The target was YdbC, an oxidoreductase from the Terrabacteria group, represented by a sequence that may cover only one domain.

Target sequence: MLQLHRIDPDYTIEEQVGVLADMQKEGKIRHIGLSQVTVDQLKEAQKIAPIASVQNRYNLIDRADEEVLKYAEENNIAFIPWFPLATGELTNDSQQSLVKIAKAHNAAPAQIALAWLLQKSDVILPIPGTSSIDHLKSNIAAGEITLSAEEIETLDNI

The starting design was a 70-residue helical minibinder: QEYARFFYLSLLAAIMLKIKRGGRMERNYEILEDWYEQLEEFIDEELEELFEEIKEALEEYKRELEEANQ

Predicted structure:
């Protein structure tokens, strides 16, 4: 079972990850995942146990944790972005850019946001939230979209 | 109920989305396979065909990784 753990700043990494490592050794969990960690915290955790994944906020408008993504790429760690479809928070100009690209692909804006994440890096595993079958099918279809280099450049500069 | 369905459908989408994208990596397979195992506990008649599609796709993914390591 995949274990995602949000680090509590009131406790050391050693204390928190040590507990997860003990559970893994006991066979209670298979993989250790961490949430909302910095590169330094991730490095410290890795001294204690193998880390399989990290889940941090990352989307078209919030890329503050780009360095965590880069570290994950270099270290064979899966990266799971929070709020991958934050398209409702775009400025008017950015929304128009996204809509234009979506129109060119006969796709919804949310599908373009997913395609952008998937093309950003092979280690990214987006989890598009949905409670409807229709949205499930729409999200799955986004995996077949290939954005051009110009489209990627446009989306990178949102 | 709705929370569980949101979690369930979201993970199904995540697995298939990544499978359709390509970029076969062993770490990704390990994560996707673990998510699939969690979903098997919540068999949904409405999505039975999708579950079978994912199972077959994960088996092919594993074969591709094993062949690459030979």
């Amino acid at each position: 079972m995949l274990q995602l753990h949000r680090i509590d700043p009131d406790y050391t990494i050693e204390e928190q990850v040590g507990v997860l490592a003990d559970m893994q050794k006991e066979g209670k969990i298979r993989h250790i995942g961490l949430s909302q960690v910095t590169v330094d915290q991730l490095k410290e955790a890795q001294k204690i146990a193998p880390i399989a994944s990290v889940q941090n906020r990352y989307n078209l408008i919030d890329r503050a944790d780009e360095e965590v993504l880069k570290y994950a790429e270099e270290n064979n760690i899966a990266f799971i972005p929070w709020f991958p479809l934050a398209t409702g928070e775009l400025t008017n100009d950015s929304q128009q850019s996204l809509v234009k690209i979506a129109k060119a692909h006969n796709a919804a804006p949310a599908q373009i946001a997913l395609a952008w994440l998937l093309q950003k890096s092979d280690v990214i595993l987006p989890i598009p939230g949905t409670s409807s079958i229709d949205h499930l099918k729409s999200n799955i279809a986004a995996g077949e979209i290939t954005l051009s280099a110009e489209e990627i450049e446009t989306l990178d500069n949102i | 109920q709705e929370y569980a369905r949101f979690f369930y459908l979201s993970l199904l989408a995540a697995i298939m989305l990544k499978i359709k994208r390509g970029g076969r990596m062993e770490r990704n397979y390990e994560i996707l396979e673990d998510w699939y195992e969690q979903l098997e506990e919540f068999i949904d008649e409405e999505l039975e065909e999708l579950f079978e599609e994912i199972k077959e796709a994960l088996e092919e993914y594993k074969r591709e990784l094993e062949e690459a390591n030979q």

The site centred on a target loop running from Asp122 to Ser132, which offered both exposed backbone and hydrophobic side chains. Helices bearing Leu114, Leu118, Ile133 and Ile140 flanked it on one side, and Arg30, His31, Ala52 and Asn76 lay on the other. The binder's first helix followed the loop and the helical flank, while its second reached across to target Arg30. All structures here were computed, and every statement about binding is a prediction from those models, not a measurement.

## Mutant 1: N28W

The N28W mutant was predicted to bind worse than the starting design. Binder Asn28, in the second helix, had hydrogen-bonded to the backbone of target Asp122 and rested against Leu125. Tryptophan kept that bond but leaned on target Ala78, Asp122 and Val123 instead.

Although binder Lys18 gained a salt bridge to target Asp122, binder Met25 lost its packing against Asp122 and Val123, and binder Arg27 came away from target Ala52. The large ring probably found room at its neighbours' expense. The starting design remained the parent sequence.

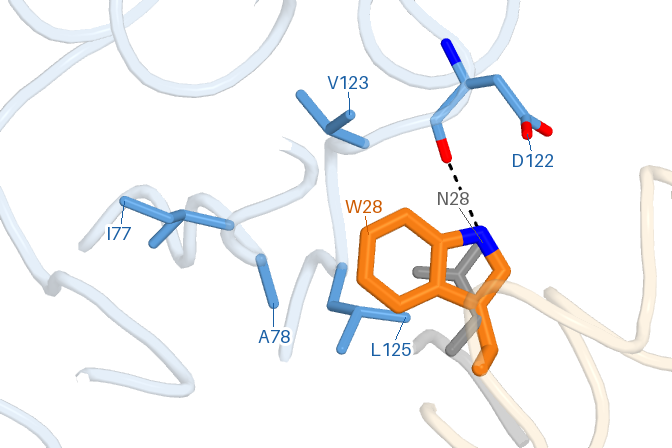
N28W is shown with the old side chain in gray, the new one in orange, and target residues including Ala78, Asp122, Val123 and Leu125 in blue. In every panel, a dashed line is a polar contact in that particular model; the description keeps to bonds found in a majority of the models.

## Mutant 2: S10G and D34E

Together, S10G and D34E gave better predicted binding. In the first helix, Ser10 had hydrogen-bonded to the backbone of target Thr130. Glycine only grazed the loop from Ile127 to Thr130, but binder Phe6 gained a main-chain hydrogen bond with Thr130, perhaps because the helix could settle closer.

In the second helix, Asp34 had engaged the backbone of target Met1 and Leu2 and formed a salt bridge with Arg30. The longer glutamate instead lay against Arg30 and hydrogen-bonded to target His31. This mutant alone could not separate the two effects, and both mutations passed into the new parent sequence.

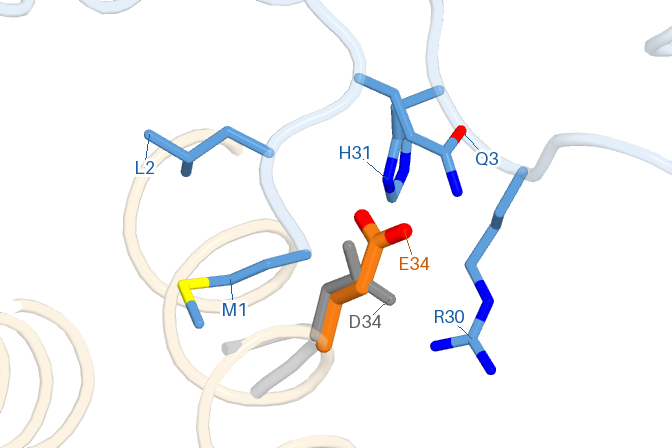
D34E is shown beside target Met1, Leu2, Arg30 and His31.

## Mutant 3: G10Y

With G10Y, the design was predicted to bind far worse. Tyrosine packed against target Ile127, Gly129 and Thr130, where glycine had made little contact. However, binder Phe6 lost its main-chain bond with Thr130, and binder Arg5 lost its bond to the backbone of target Ser131. The ring most likely wedged the helix away from the loop, so that extra side-chain contact came at the cost of backbone recognition. Gly10 stayed.

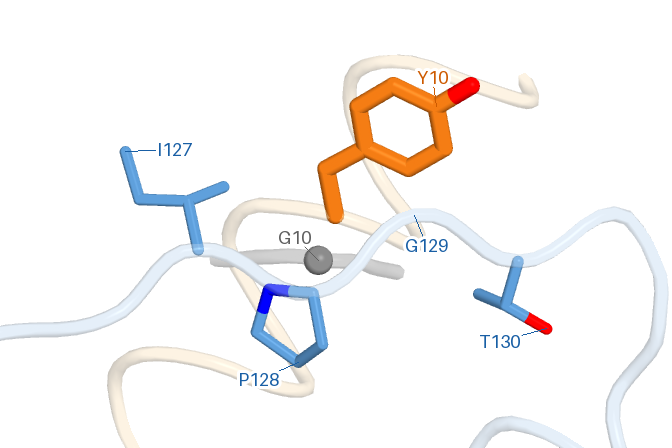
G10Y is shown against the target loop from Ile127 to Thr130.

## Mutant 4: F6S and M25T

Combining F6S with M25T left predicted binding about the same. Binder Ser6 gave up the phenyl ring's packing against target Gly129 and Thr130, but kept the main-chain bond and added a side-chain hydrogen bond to the Thr130 backbone. In the binder's connecting loop, Met25 had touched target Asp122 and Val123, whereas threonine found no lasting partner.

Either the lost packing mattered little, or gains such as a bond from binder Arg21 to target Thr146 offset it. Neither mutation was kept.

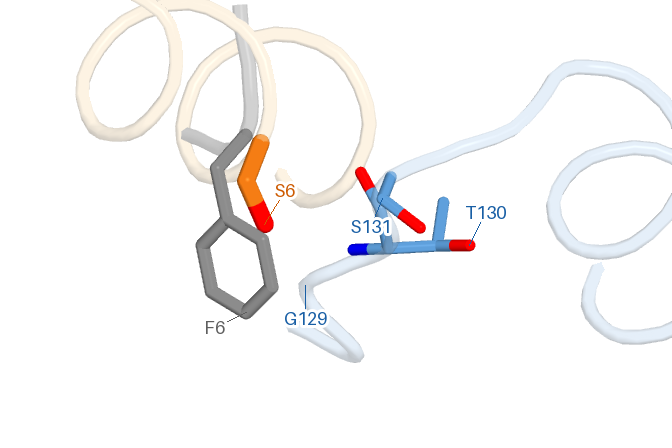
F6S is shown with target Gly129, Thr130 and Ser131.

## Mutant 5: K18M

Predicted binding was worse after K18M. From the first helix, Lys18 had donated hydrogen bonds to the backbone of target Asp122 and Ile124 while lying against Leu125. Methionine packed against Leu125 and Pro126, but its side chain had no donor for those carbonyls. Binder Leu17 also lost contact with target Pro128 and Ala142. This suggested that the lysine's amino group helped position the helix on the loop, and the parent sequence retained it.

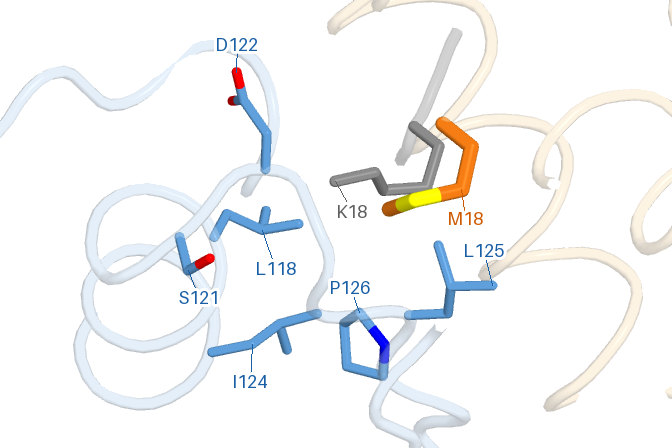
K18M is shown among target residues including Asp122, Ile124, Leu125 and Pro126.

## Mutant 6: L50F

The L50F mutant was predicted to bind about as well as the parent sequence. Leu50, in the binder's third helix, had touched target Ile140, and phenylalanine extended that contact to Leu136 and Lys137. Among other shifts, binder Lys18 lost its hold on target Ile124 and Leu125. The broader packing brought no net benefit, and the mutation was dropped.

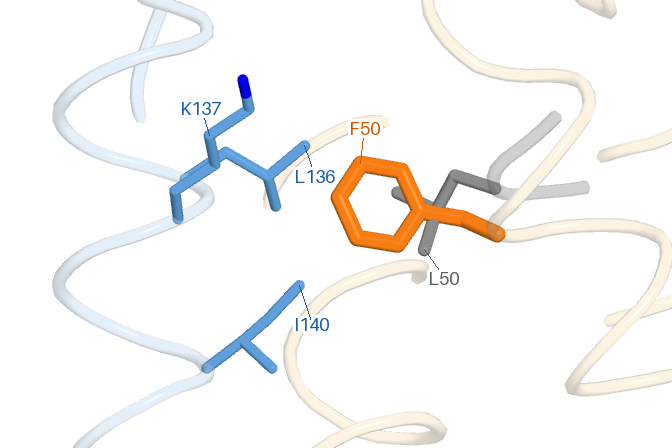
L50F is shown next to target Leu136, Lys137 and Ile140.

## Mutant 7: L50Y

L50Y made no appreciable difference to predicted binding. Like leucine, tyrosine rested only against target Ile140, while binder Met25 lost contact with target Asp122. With three sizeable side chains faring alike, this looked like a tolerant position at the edge of the interface. Leu50 remained.

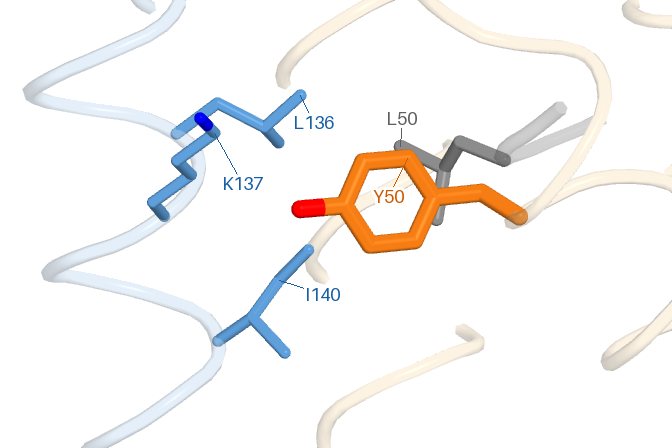
L50Y is shown facing target Leu136, Lys137 and Ile140.

## Mutant 8: E34D

The reversion E34D left predicted binding essentially level. Binder Asp34 gave up the hydrogen bond to target His31 and recovered its bonds to the Met1 and Leu2 backbone, along with the Arg30 salt bridge. Either acid apparently suited this polar corner.

Because this mutant differed from the starting design only by S10G, it pointed to glycine as the main source of the earlier improvement. The parent sequence kept Glu34.

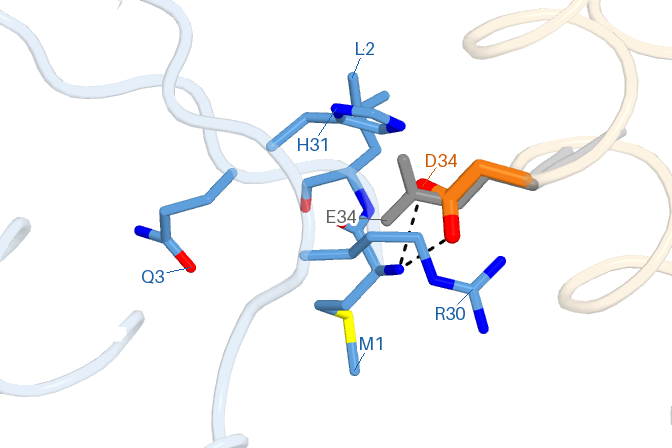
E34D is shown with target Met1, Leu2, Arg30 and His31.

## Mutant 9: L12Y

The L12Y mutant was predicted to bind better. Leu12, in the first helix, had reached only target Leu136, whereas tyrosine spanned Leu136 and Ile140, a helical turn apart. No other contacts changed. The likely explanation was that the broad ring covered more of this hydrophobic surface without disturbing its neighbours. Tyr12 joined Gly10 and Glu34 in the parent sequence.

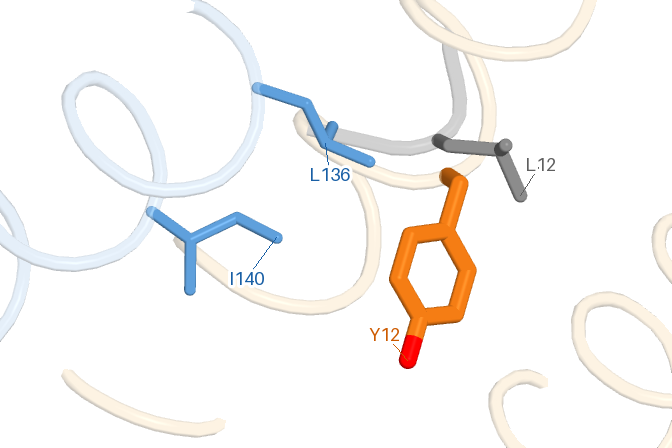
L12Y is shown alongside target Leu136 and Ile140.

## Mutant 10: F7Y and A13I

Pairing F7Y with A13I made predicted binding worse. Both lay in the first helix, where neither phenylalanine nor tyrosine at position 7 consistently touched the target. Binder Ala13 had sat against target Pro128, and isoleucine reached further to Leu136, Asn139 and Ile140, while binder Tyr12 lost Leu136.

Crowding by the branched side chain was plausible, although the double mutant could not establish which mutation was responsible. Both were set aside.

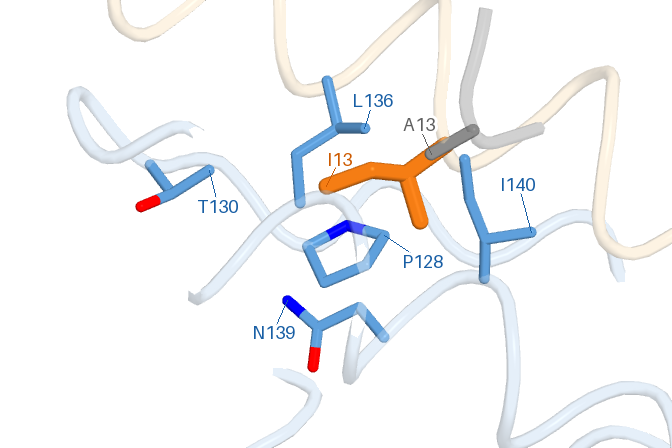
A13I is shown amid target residues including Pro128, Leu136, Asn139 and Ile140.

## Mutant 11: A14W

A14W was predicted to bind far worse than the parent sequence. Binder Ala14 had placed its methyl group against target Ile127. The mutant complex could not be modelled reliably, so there were no new contacts to interpret. A reasonable guess was that tryptophan could not fit between the first helix and the loop. Ala14 was retained.

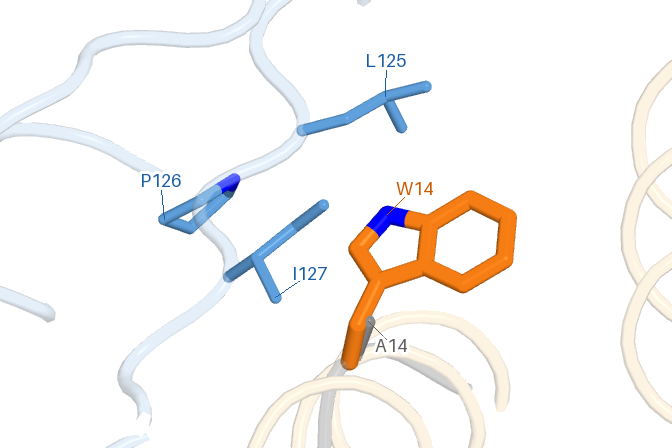
A14W is shown near target Leu125, Pro126 and Ile127.

## Mutant 12: F6T

After F6T, predicted binding was much as before. Binder Thr6 packed against target Gly129 and Thr130, as phenylalanine had, and made the main-chain bond with Thr130 that was absent from the model of the current parent sequence. An aromatic ring therefore seemed unnecessary here, but threonine offered no advantage and was not adopted.

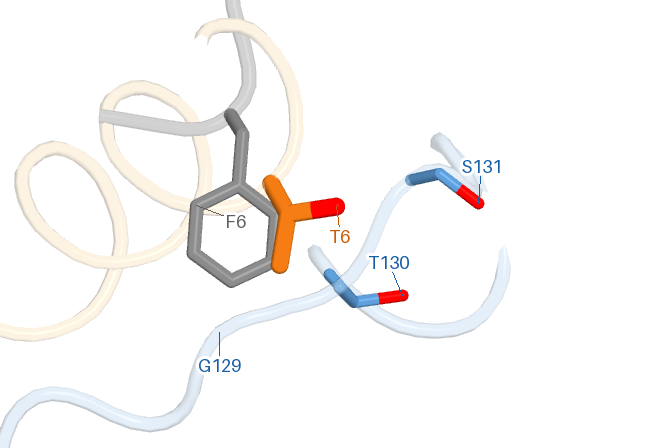
F6T is shown beside target Gly129, Thr130 and Ser131.

## Mutant 13: F7Y

On its own, F7Y was predicted to bind about the same as the parent sequence. Binder residue 7 made no persistent target contact with or without the hydroxyl. That made A13I the likelier cause of the loss in mutant 10. Phe7 stayed in place.

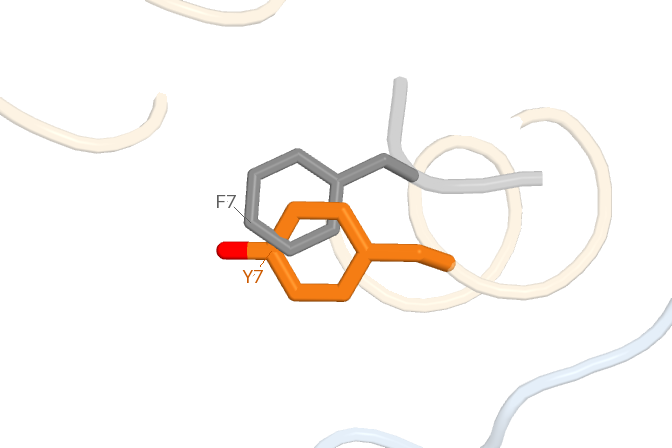
F7Y is shown with no target residue near enough to be drawn.

## Mutant 14: F7Y and R21N

F7Y together with R21N produced little change in predicted binding. Binder Tyr7 again stayed clear of the target. Arg21, late in the first helix, had lain against target Leu118 and Gln119 and hydrogen-bonded to Gln119 and the backbone of Gly143 and Ile145. The shorter asparagine kept only the Leu118 contact.

The arginine's bonds may have been worth little in competition with water, or new contacts from binder Ile31 and Glu34 to target Leu2 may have compensated. The contacts did not settle this, and neither mutation was carried forward.

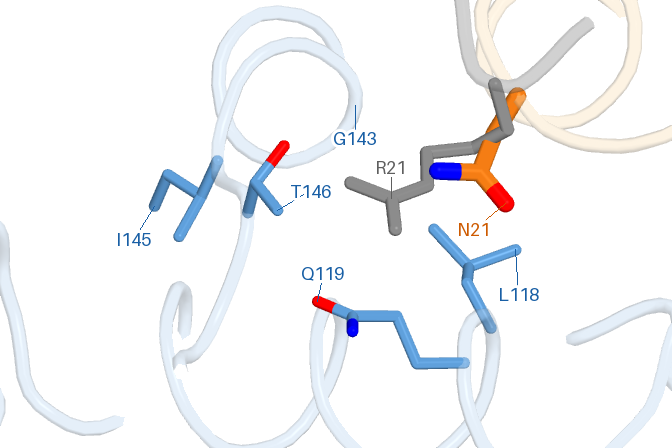
R21N is shown with target residues including Leu118, Gln119, Gly143 and Ile145.

## Mutant 15: F6Y

For F6Y, the prediction was again of comparable binding. Binder Tyr6 preserved the packing against target Gly129 and Thr130 and formed the main-chain bond with Thr130. Its resemblance to the threonine mutant suggested that backbone placement mattered more here than side-chain identity. The parent sequence kept Phe6.

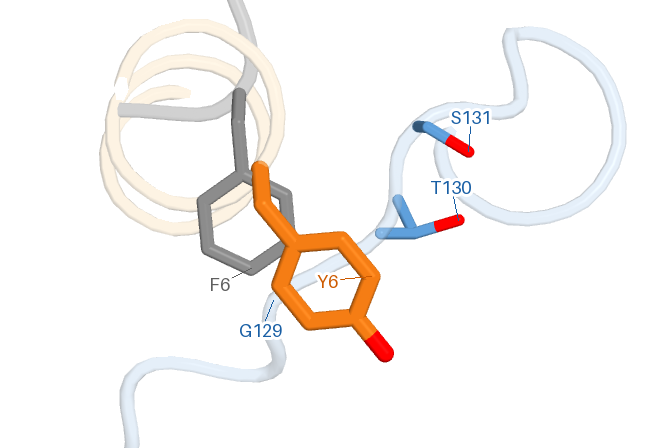
F6Y is shown against target Gly129, Thr130 and Ser131.

## Mutant 16: R27W

The R27W mutant was predicted to bind far worse. Early in the second helix, Arg27 had touched target Ala52 and hydrogen-bonded to the backbone of Asn76. Tryptophan replaced these interactions with packing against target Asn76, Ile77, Ala78 and Val123. Next door, binder Asn28 lost both its bond to the target Asp122 backbone and its contact with Leu125. The rigid ring probably unseated this end of the helix, and Arg27 was kept.

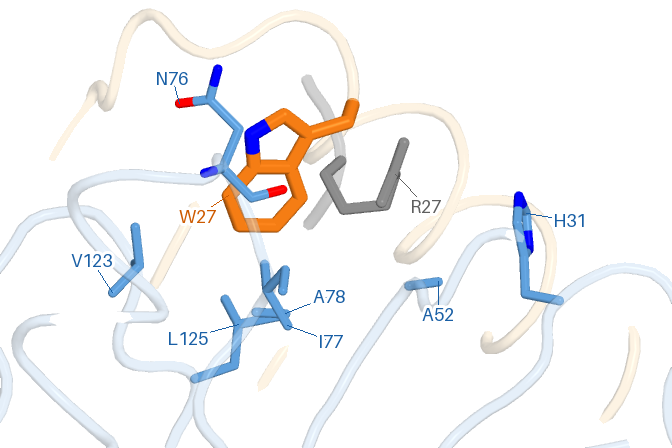
R27W is shown among target residues including Ala52, Asn76, Ile77, Ala78 and Val123.

## The final design and the target's preferences

The best design was mutant 9, which carried S10G, L12Y and D34E and was predicted to bind far better than the starting design, with a confidently modelled interface.

Final sequence: QEYARFFYLGLYAAIMLKIKRGGRMERNYEILEEWYEQLEEFIDEELEELFEEIKEALEEYKRELEEANQ

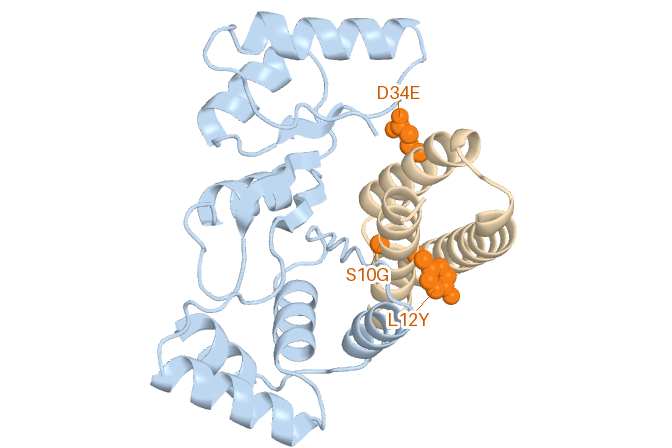
The whole final complex is shown with the target in pale blue, the binder in pale orange, and side chains that differ from the start as orange spheres.

The predictions favored a first helix lying close to the target loop, with glycine at binder position 10 and small residues at 13 and 14. Beside these, an aromatic residue at 12 covered target Leu136 and Ile140. Binder Leu9, Met16 and Leu17 supplied further hydrophobic packing, although they were never varied.

They also favored polar side chains that could hydrogen-bond to exposed target backbone: binder Lys18 to Asp122 and Ile124, binder Asn28 to Asp122, and binder Arg27 to Asn76. Either acid served at binder position 34 near target Arg30, and positions 6, 7, 21, 25 and 50 tolerated the substitutions tried.

The changes to avoid, by these predictions, were added bulk at 10, 14 and probably 13, and hydrophobic replacements at 18, 27 and 28. Extra packing helped when it left the neighbouring contacts and the bonds to the target backbone intact.